An arginine stands out on one helix of the target, with glutamates just beyond it and hydrophobic side chains nearby on the same helix and the neighbouring strands. The target is the circadian clock protein KaiB from a Chitinophagaceae bacterium, and the binder is a nanobody of 119 residues. Every structure and every effect on binding here is a computed estimate, and none has been measured.

Target sequence: MKKKDSDSSSSPVPPPGSARLVLKLYITGSSLNSMRSISNLREICEEHFPGRYSLQVIDVYQQPEVASKEQIVALPLLIKKSPGAERRLIGDMSDRAKVLHVLST

Starting nanobody: EVQLVESGGGLVQPGGSLRLSCAASGFNFQFYFMSWVRQAPGKGLEWVSYISSSGGVINYADSVKGRFTISRDNSKNTLYLQMNSLRAEDTASYYCAREDLVDGPSYVWGQGTLVTVSS

In silico complex, binder last:
């Protein structure tokens, strides 16, 4: 993702992976719920964890084998991989409090 | 086809105001973070501001904070930049930019609109 700063200024950004949220969001193509889940999740992350998260969006239509490997039974699906215990949330990420709870634990 | 068309640039005196618009088409505008970036003559790109999909998260570069206001109207697929208290150093081509929803090319860009601040 292209950052809003066009130079390599020496801002005190922590190293990648240090206390960063590592997130995967599984979607179904460009469906309305898929687009809604991406935009909702990005907005929450930029508000509460600016510069402190990585988000990988995985389209199950492009990689159908991931559904069985991850035991995905409903989409969109958010998985917080780290820090701490792995957490999962199904839906379009519209419930901000529930999303923040998942991301904070 | 994704298109971003900026308008509202022009010649203005120091201390004056301009309102830039960016008309978006060919995509679901309401789901994208949008940005303004600018390029002064002979200089590199400078990020100016961004606004989240809903408009709930807004950030500005220090050089424009307090003078510029970013906004959007999702019902009209339009992004705005209200520029007040303009200075000579604000002279630049201003570009509307859409952030990528997924990994890939970082931005889709418009053609820009020129703002010249001169007495």
């Amino acid at each position: 993702m292209k950052k809003k700063d066009s130079d390599s200024s020496s801002s005190p950004v922590p190293p990648p992976g240090s206390a960063r949220l590592v997130l995967k969001l599984y979607i179904t193509g460009s469906s309305l719920n898929s687009m809604r889940s991406i935009s909702n999740l990005r907005e929450i992350c930029e508000e509460h964890f600016p510069g402190r998260y990585s988000l990988q969006v995985i389209d199950v239509y492009q990689q159908p084998e991931v559904a069985s490997k991850e035991q995905i039974v409903a989409l969109p699906l958010l998985i917080k991989k780290s820090p701490g215990a792995e957490r999962r949330l199904i839906g379009d990420m519209s419930d901000r409090a529930k999303v923040l709870h998942v991301l904070s634990t | 086809e994704v298109q971003l068309v900026e308008s509202g640039g022009g010649l203005v005196q120091p201390g004056g105001s301009l309102r830039l618009s960016c008309a978006a088409s060919g995509f679901n505008f309401q789901f994208y973070f949008m940005s303004w970036v600018r390029q002064a003559p002979g200089k590199g790109l400078e990020w100016v501001s961004y606004i989240s999909s809903s408009g709930g998260v807004i950030n500005y570069a220090d050089s424009v904070k307090g003078r510029f206001t970013i906004s959007r109207d999702n019902s009209k697929n339009t992004l705005y930049l209200q520029m007040n208290s303009l200075r000579a150093e604000d002279t630049a081509s201003y570009y509307c930019a859409r952030e990528d929803l997924v990994d890939g090319p970082s931005y889709v860009w418009g053609q820009g609109t020129l703002v010249t601040v001169s007495s």

Residues are numbered sequentially along each chain, not by an antibody scheme. Each step mutates the best design so far, called the template, and is compared with it. Mutations are always in the binder. The first template is the starting nanobody, which has no reliable predicted placement on the target.

Step 1 is Phe33His in CDR1, and the predicted call is worse. Histidine keeps a ring but makes it smaller and more polar. Neither design docks convincingly, so no contacts explain the difference. Phe33 stays.

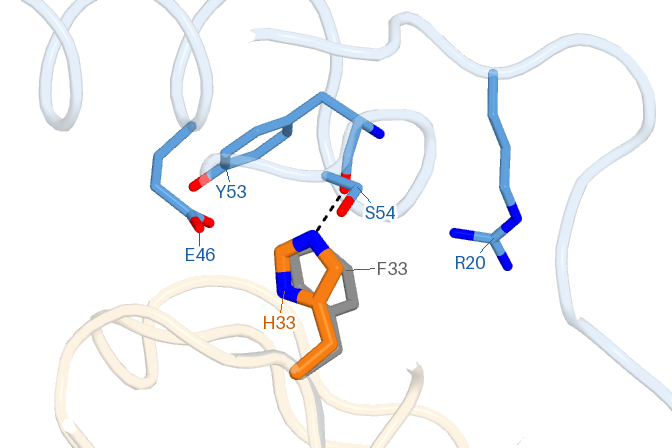
Phe33His near target Arg20, Glu46, Tyr53 and Ser54, with the old side chain overlaid in gray, the new one in orange and target residues in blue. Only one of the repeated predictions is pictured each time, with dashes for its possible hydrogen bonds; the text goes by what most predictions agree on, which may be fewer bonds.

In step 2, swapping in Phe33Ser is expected to leave the nanobody a weaker binder. A small hydroxyl side chain replaces the ring, and the placement remains uncertain. The template is unchanged.

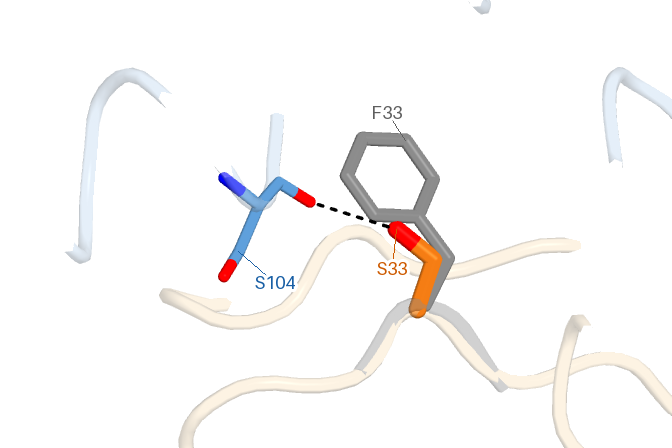
Phe33Ser near target Ser104, with the old binder overlaid on the new pose.

Step 3, Phe33Thr, probably leaves the nanobody binding less tightly, according to the prediction. Again there is no dependable interface to inspect. With histidine, serine and threonine all faring worse, the position seems to prefer a large nonpolar side chain, and it keeps phenylalanine.

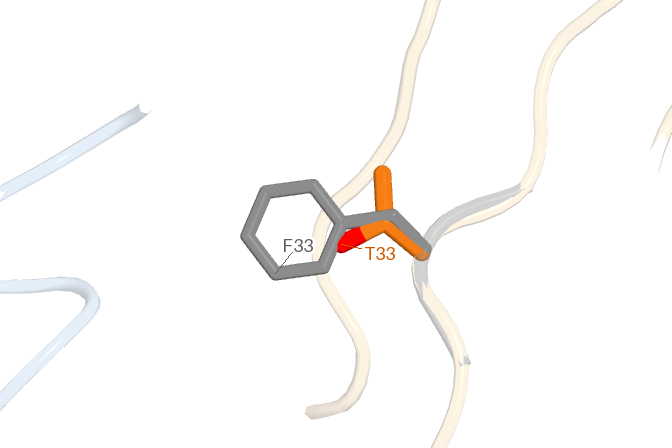
Phe33Thr with the old binder overlaid, and no target residue near enough to draw.

Step 4 is Leu101Phe in CDR3, which, put simply, is predicted to make the binder stick far more tightly. A well-defined complex appears, with Phe101 resting against target Arg42, Leu55 and Val57. The ring plausibly helps at this stage by covering both the hydrophobic strand residues and the long stem of the arginine. This variant becomes the template.

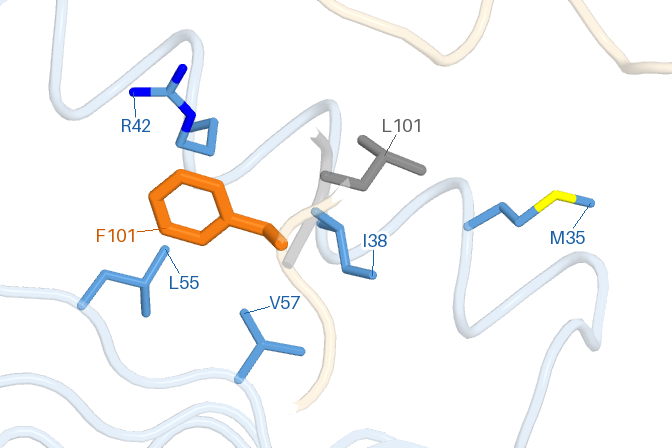
Leu101Phe among target Met35, Ile38, Arg42, Leu55 and Val57.

Computed for step 5, Phe31Tyr in CDR1 with Ser54Asp in CDR2: much weaker binding. In the template, Phe31 lies across target Leu32, Met35, Arg36 and Ser39, while binder Ser54 hydrogen-bonds to target Glu43 through both backbone and side chain. The variant has no settled placement. Aspartate beside a glutamate may be repelled, and the tyrosine hydroxyl may fit poorly, but the effects cannot be separated. Neither mutation is kept.

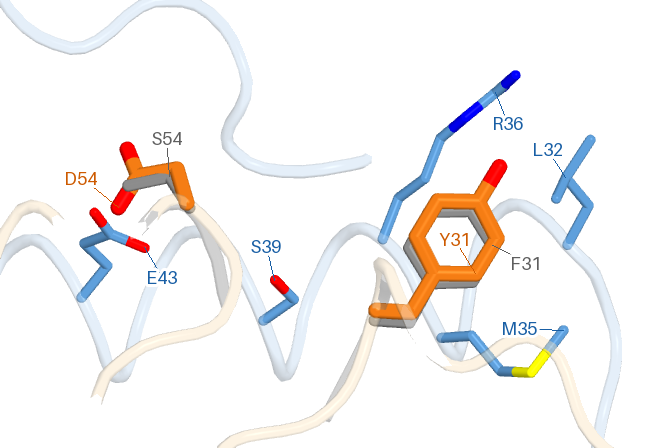
Phe31Tyr and Ser54Asp laid onto the earlier pose, near target Leu32, Met35, Arg36, Ser39 and Glu43.

For the step 6 variant, Asn28Thr, Phe31Tyr and Ser54Tyr, the modelled interface binds far worse. Binder Asn28 normally leans on target Met35, so each mutation alters a contact, and the docking again becomes unreliable. Phe31Tyr is shared with step 5, but so is the loss of the small Ser54 hydroxyl next to target Glu43. Either could be responsible, and the template stands.

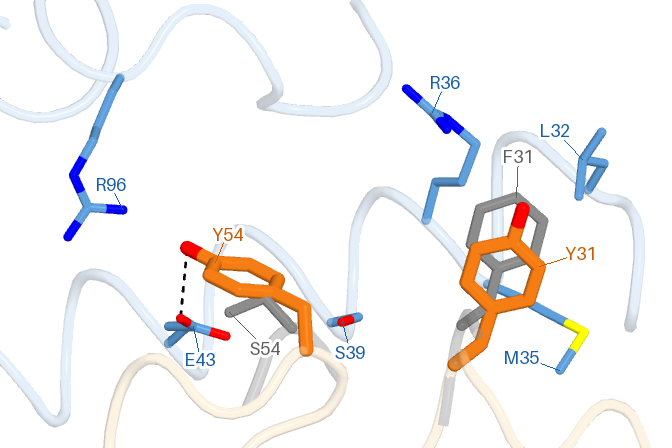
Phe31Tyr and Ser54Tyr with target Leu32, Met35, Arg36, Ser39, Glu43 and Arg96.

Step 7 combines Tyr50Phe and Gly56Asp in CDR2 with Phe101Trp, and the predicted call is much worse. No trustworthy complex remains. Phe50 lacks the hydroxyl that Tyr50 offers to target Glu46, Asp56 adds negative charge where glycine grazes target Glu43, and Trp101 may be too bulky for its niche. Any of these could account for the drop, and all are discarded.

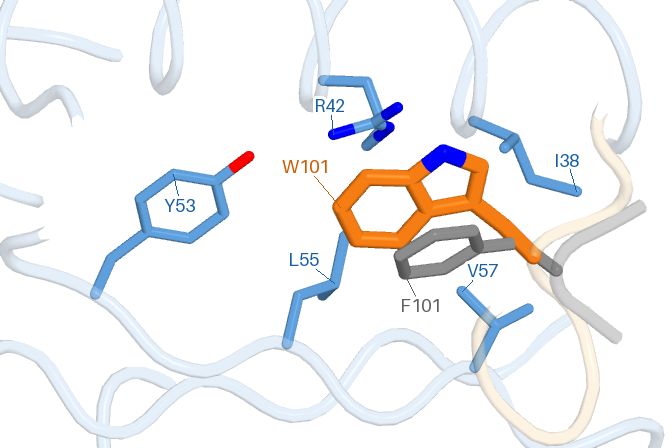
Phe101Trp laid onto the earlier pose, among target Ile38, Arg42, Tyr53, Leu55 and Val57.

In step 8, swapping in Asp103Asn in CDR3 is predicted to make the nanobody a stronger binder. The pose shifts, but residue 103 retains its main-chain hydrogen bond with the backbone of target Val57 and gains a hydrogen bond to target Gln62. Asparagine has nearly the shape of aspartate, carries no charge and can donate as well as accept hydrogen bonds, which likely suits a glutamine partner. Asn103 joins the template.

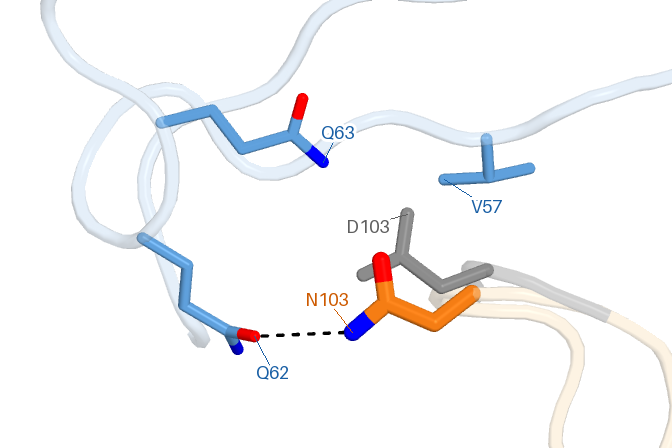
Asp103Asn beside target Val57, Gln62 and Gln63, with the old binder overlaid on the new pose.

Step 9, Phe31Leu with Ser52Arg and Ser53Ile in CDR2, probably leaves the nanobody binding far less tightly, as modelled. The template's Ser52 hydrogen-bonds to target Glu43 and its Ser53 to target Ser39. The variant gives up these hydroxyls and the Phe31 ring, and cannot be placed with confidence. Arginine might seem a natural partner for Glu43, but there may be too little room for it. The cause is unresolved, and nothing is carried forward.

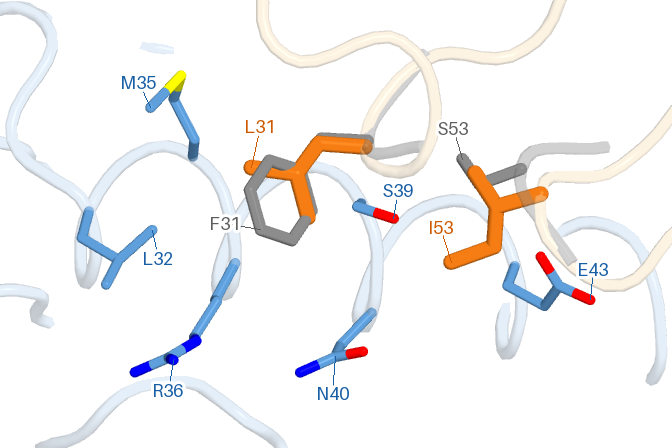
Phe31Leu and Ser53Ile laid onto the earlier pose, near target Leu32, Met35, Arg36, Ser39, Asn40 and Glu43.

Step 10 is Phe31Glu, Gly56Asn and the CDR3 mutation Tyr107Glu, which in plain terms are predicted to make the binder stick far less tightly. The defined pose disappears. Gly56 only brushes target Glu43, and Tyr107 only brushes target Lys3 and Lys4. The likeliest cause is therefore the charge replacing Phe31 on the largely nonpolar surface around target Leu32 and Met35, although it is not tested alone. The template stays.

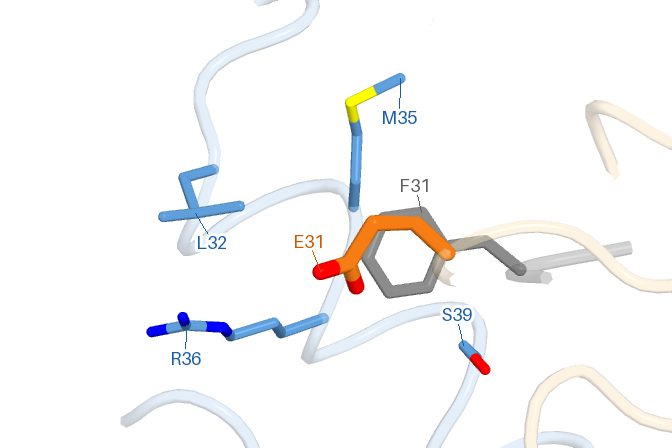
Phe31Glu with target Leu32, Met35, Arg36 and Ser39.

Computed for step 11, Val102Tyr in CDR3: weaker binding. Valine touches target Ile27, and tyrosine reaches target Val57 as well. The binder shifts, and Phe101 picks up target Ile38, but Asn103 loses its hydrogen bonds to the target's Val57 backbone and Gln62. The extra bulk apparently displaces the loop, costing more than the added packing repays. Val102 is retained.

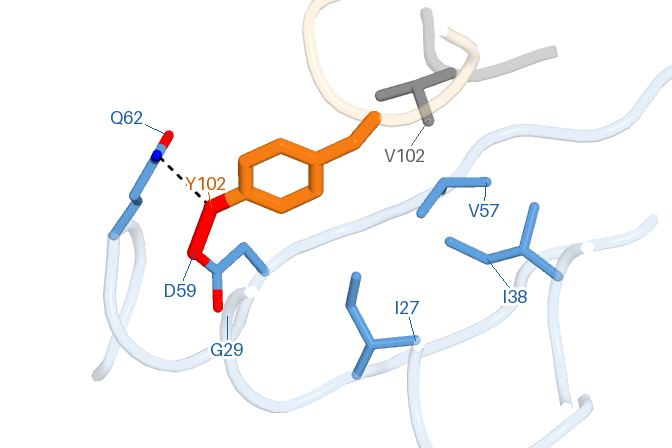
Val102Tyr among target Ile27, Gly29, Ile38, Val57, Asp59 and Gln62.

For the step 12 variant, Ser53Pro with Phe101Ile, the interface is predicted to bind better. Proline gives up the serine's hydrogen bond to target Ser39 and only skims Ser39 and Glu43. Ile101 keeps the contact with target Val57 and trades Arg42 for Ile38. Proline may stiffen CDR2, and isoleucine may nest well among branched hydrophobic residues, but the credit cannot be divided. Both enter the template.

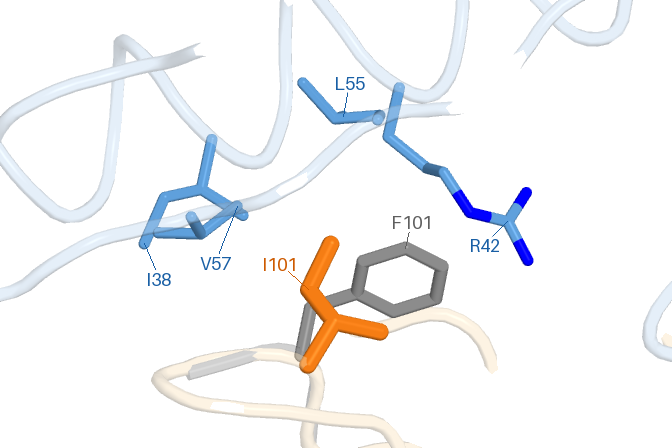
Phe101Ile among target Ile38, Arg42, Leu55 and Val57.

Step 13 is Tyr32Phe in CDR1, and the predicted call is no real difference. Neither ring makes a lasting contact with the target, so the hydroxyl presumably has little to do at the interface. The template keeps Tyr32.

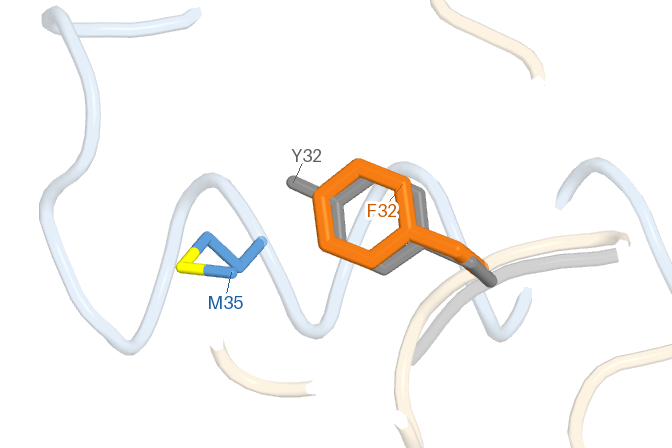
Tyr32Phe near target Met35.

In step 14, swapping in Phe29Leu in CDR1 with Ile101Leu and Ser106Lys in CDR3 is expected to give a stronger binder. Positions 29 and 106 have no stable target contact before or after. Leu101 stays on target Val57 and moves from Ile38 to Arg42. As the pose adjusts, binder Tyr50 settles against target Glu46 and Asn28 leaves target Met35. These contacts do not single out a cause, and all three mutations join the template. Position 101 is now back to its original leucine, so a defined complex does not need a ring there in this altered background.

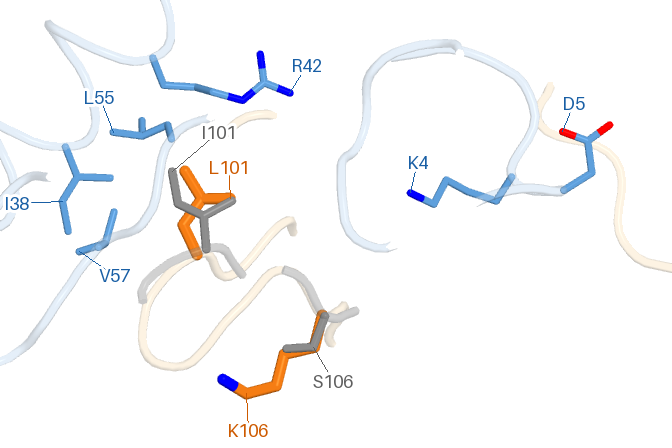
Ile101Leu and Ser106Lys with target Lys4, Asp5, Ile38, Arg42, Leu55 and Val57.

Step 15, Pro53Ser with Pro105Arg in CDR3, probably leaves the nanobody binding about as tightly in the model. Pro53, which by now rests on target Glu43, gives way to a serine that hydrogen-bonds to target Ser39 and, through its backbone, to Glu43. Pro105 lies against target Ser8, whereas Arg105 brings positive charge close to target Arg42. Binder Tyr50 also gains contact with target Pro12. Gains and repulsion may cancel, and both prolines stay.

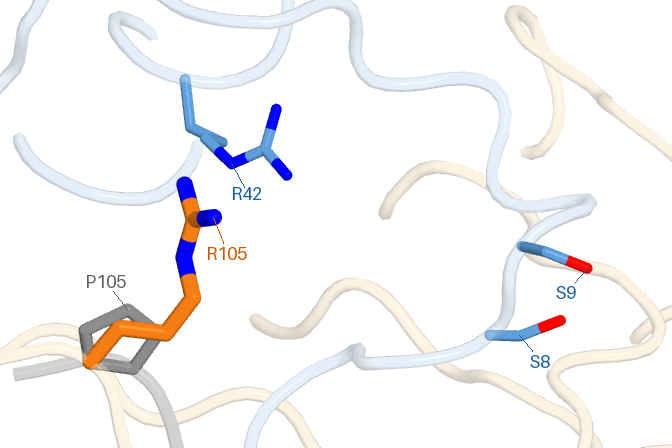
Pro105Arg near target Ser8, Ser9 and Arg42.

Step 16 is Glu99Arg with Tyr107Arg, both in CDR3, which, simply put, are predicted to make the binder stick much less tightly. Glu99 forms a salt bridge with target Arg42, and Arg99 turns that into a meeting of like charges. Arg107 loses the tyrosine's faint contact with target Lys4. The binder moves: Tyr50 lets go of target Glu46, Leu101 slides from Arg42 to target Met35 and Ile38, and the backbone of binder Asp100 hydrogen-bonds to Arg42. The charge reversal is the most plausible cause, though it is not isolated. Neither mutation is kept.

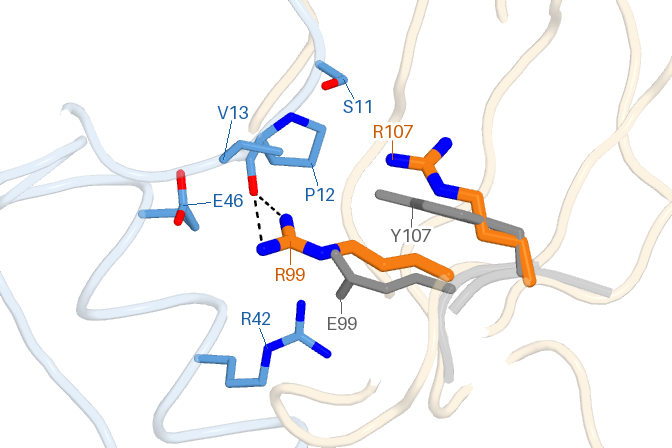
Glu99Arg and Tyr107Arg near target Ser11, Pro12, Val13, Arg42 and Glu46, with the old binder overlaid on the new pose.

Computed for step 17, Tyr32Arg, Phe33Ile and Tyr107Arg: much weaker binding. The variant has no credible docking. In the template, Tyr32 and Tyr107 make only glancing contact with target Met35 and Lys4, respectively, but Phe33 covers target Arg42, Glu43 and Glu46. Losing that flat ring may matter most, though the added arginines could contribute. The template holds.

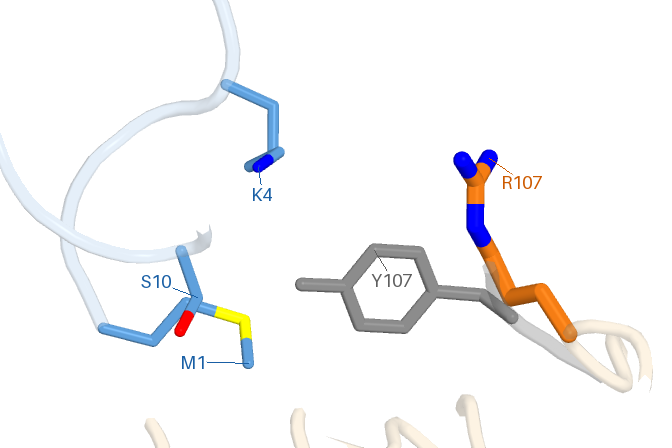
Tyr107Arg laid onto the earlier pose, near target Met1, Lys4 and Ser10.

For the step 18 variant, Phe33Gly with Gly56Arg, the predicted interface binds far worse. Arg56 forms salt bridges with target Glu43 and Glu47 and a backbone hydrogen bond to Glu43, but also comes close to target Arg96. Gly33 keeps none of the ring's contacts. In the shifted pose, Pro53 meets target Ser39 and Tyr50 loses target Glu46. The new salt bridges apparently cannot make up for the missing ring, and the variant is set aside.

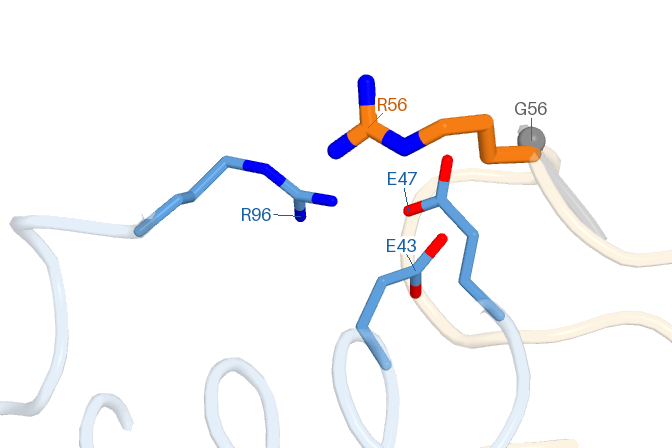
Gly56Arg with target Glu43, Glu47 and Arg96.

The best design overall is the template from step 14, which differs from the start by Phe29Leu, Ser53Pro, Asp103Asn and Ser106Lys. Its interface is confidently modelled, and it is predicted to bind far better than the starting nanobody.

Final sequence: EVQLVESGGGLVQPGGSLRLSCAASGFNLQFYFMSWVRQAPGKGLEWVSYISPSGGVINYADSVKGRFTISRDNSKNTLYLQMNSLRAEDTASYYCAREDLVNGPKYVWGQGTLVTVSS

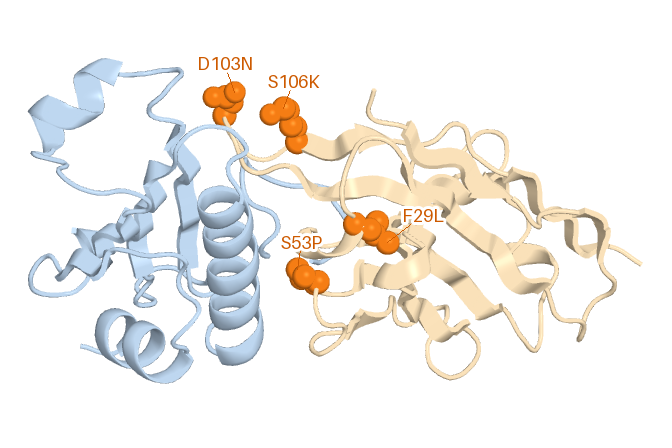
The final complex, with the target in pale blue, the binder in pale orange and the side chains that differ from the start as orange spheres.

The predictions favor a binder that surrounds target Arg42, with an acidic residue at position 99 for a salt bridge, phenylalanine at 33 across Arg42, Glu43 and Glu46, and a hydrophobic residue at 101 that also reaches target Val57. Leucine, isoleucine and phenylalanine each serve at 101, depending on the rest of the design. Binder Phe31 covers the target's Leu32, Met35, Arg36 and Ser39, and every variant lacking it fares far worse, though always alongside other mutations.

On the acidic part of the helix, the favored partners are uncharged hydrogen-bond donors: binder Tyr50 for target Glu46, and binder Ser52 and Ser54 for target Glu43. Position 53 accommodates proline or serine. In CDR3, the models prefer a compact valine at 102 and asparagine at 103 facing target Gln62. At the edges, binder Trp47 meets target Met1 and Lys2, binder Val57 meets target Glu47, and binder Pro105 meets target Ser8.

The predictions argue against small or polar residues at 33 and a bulky ring at 102. Less directly, since these come from combined mutations, they also argue against replacing Phe31, putting positive charge at 99 opposite target Arg42, and adding acidic or bulky side chains to the CDR2 serines' positions beside target Glu43.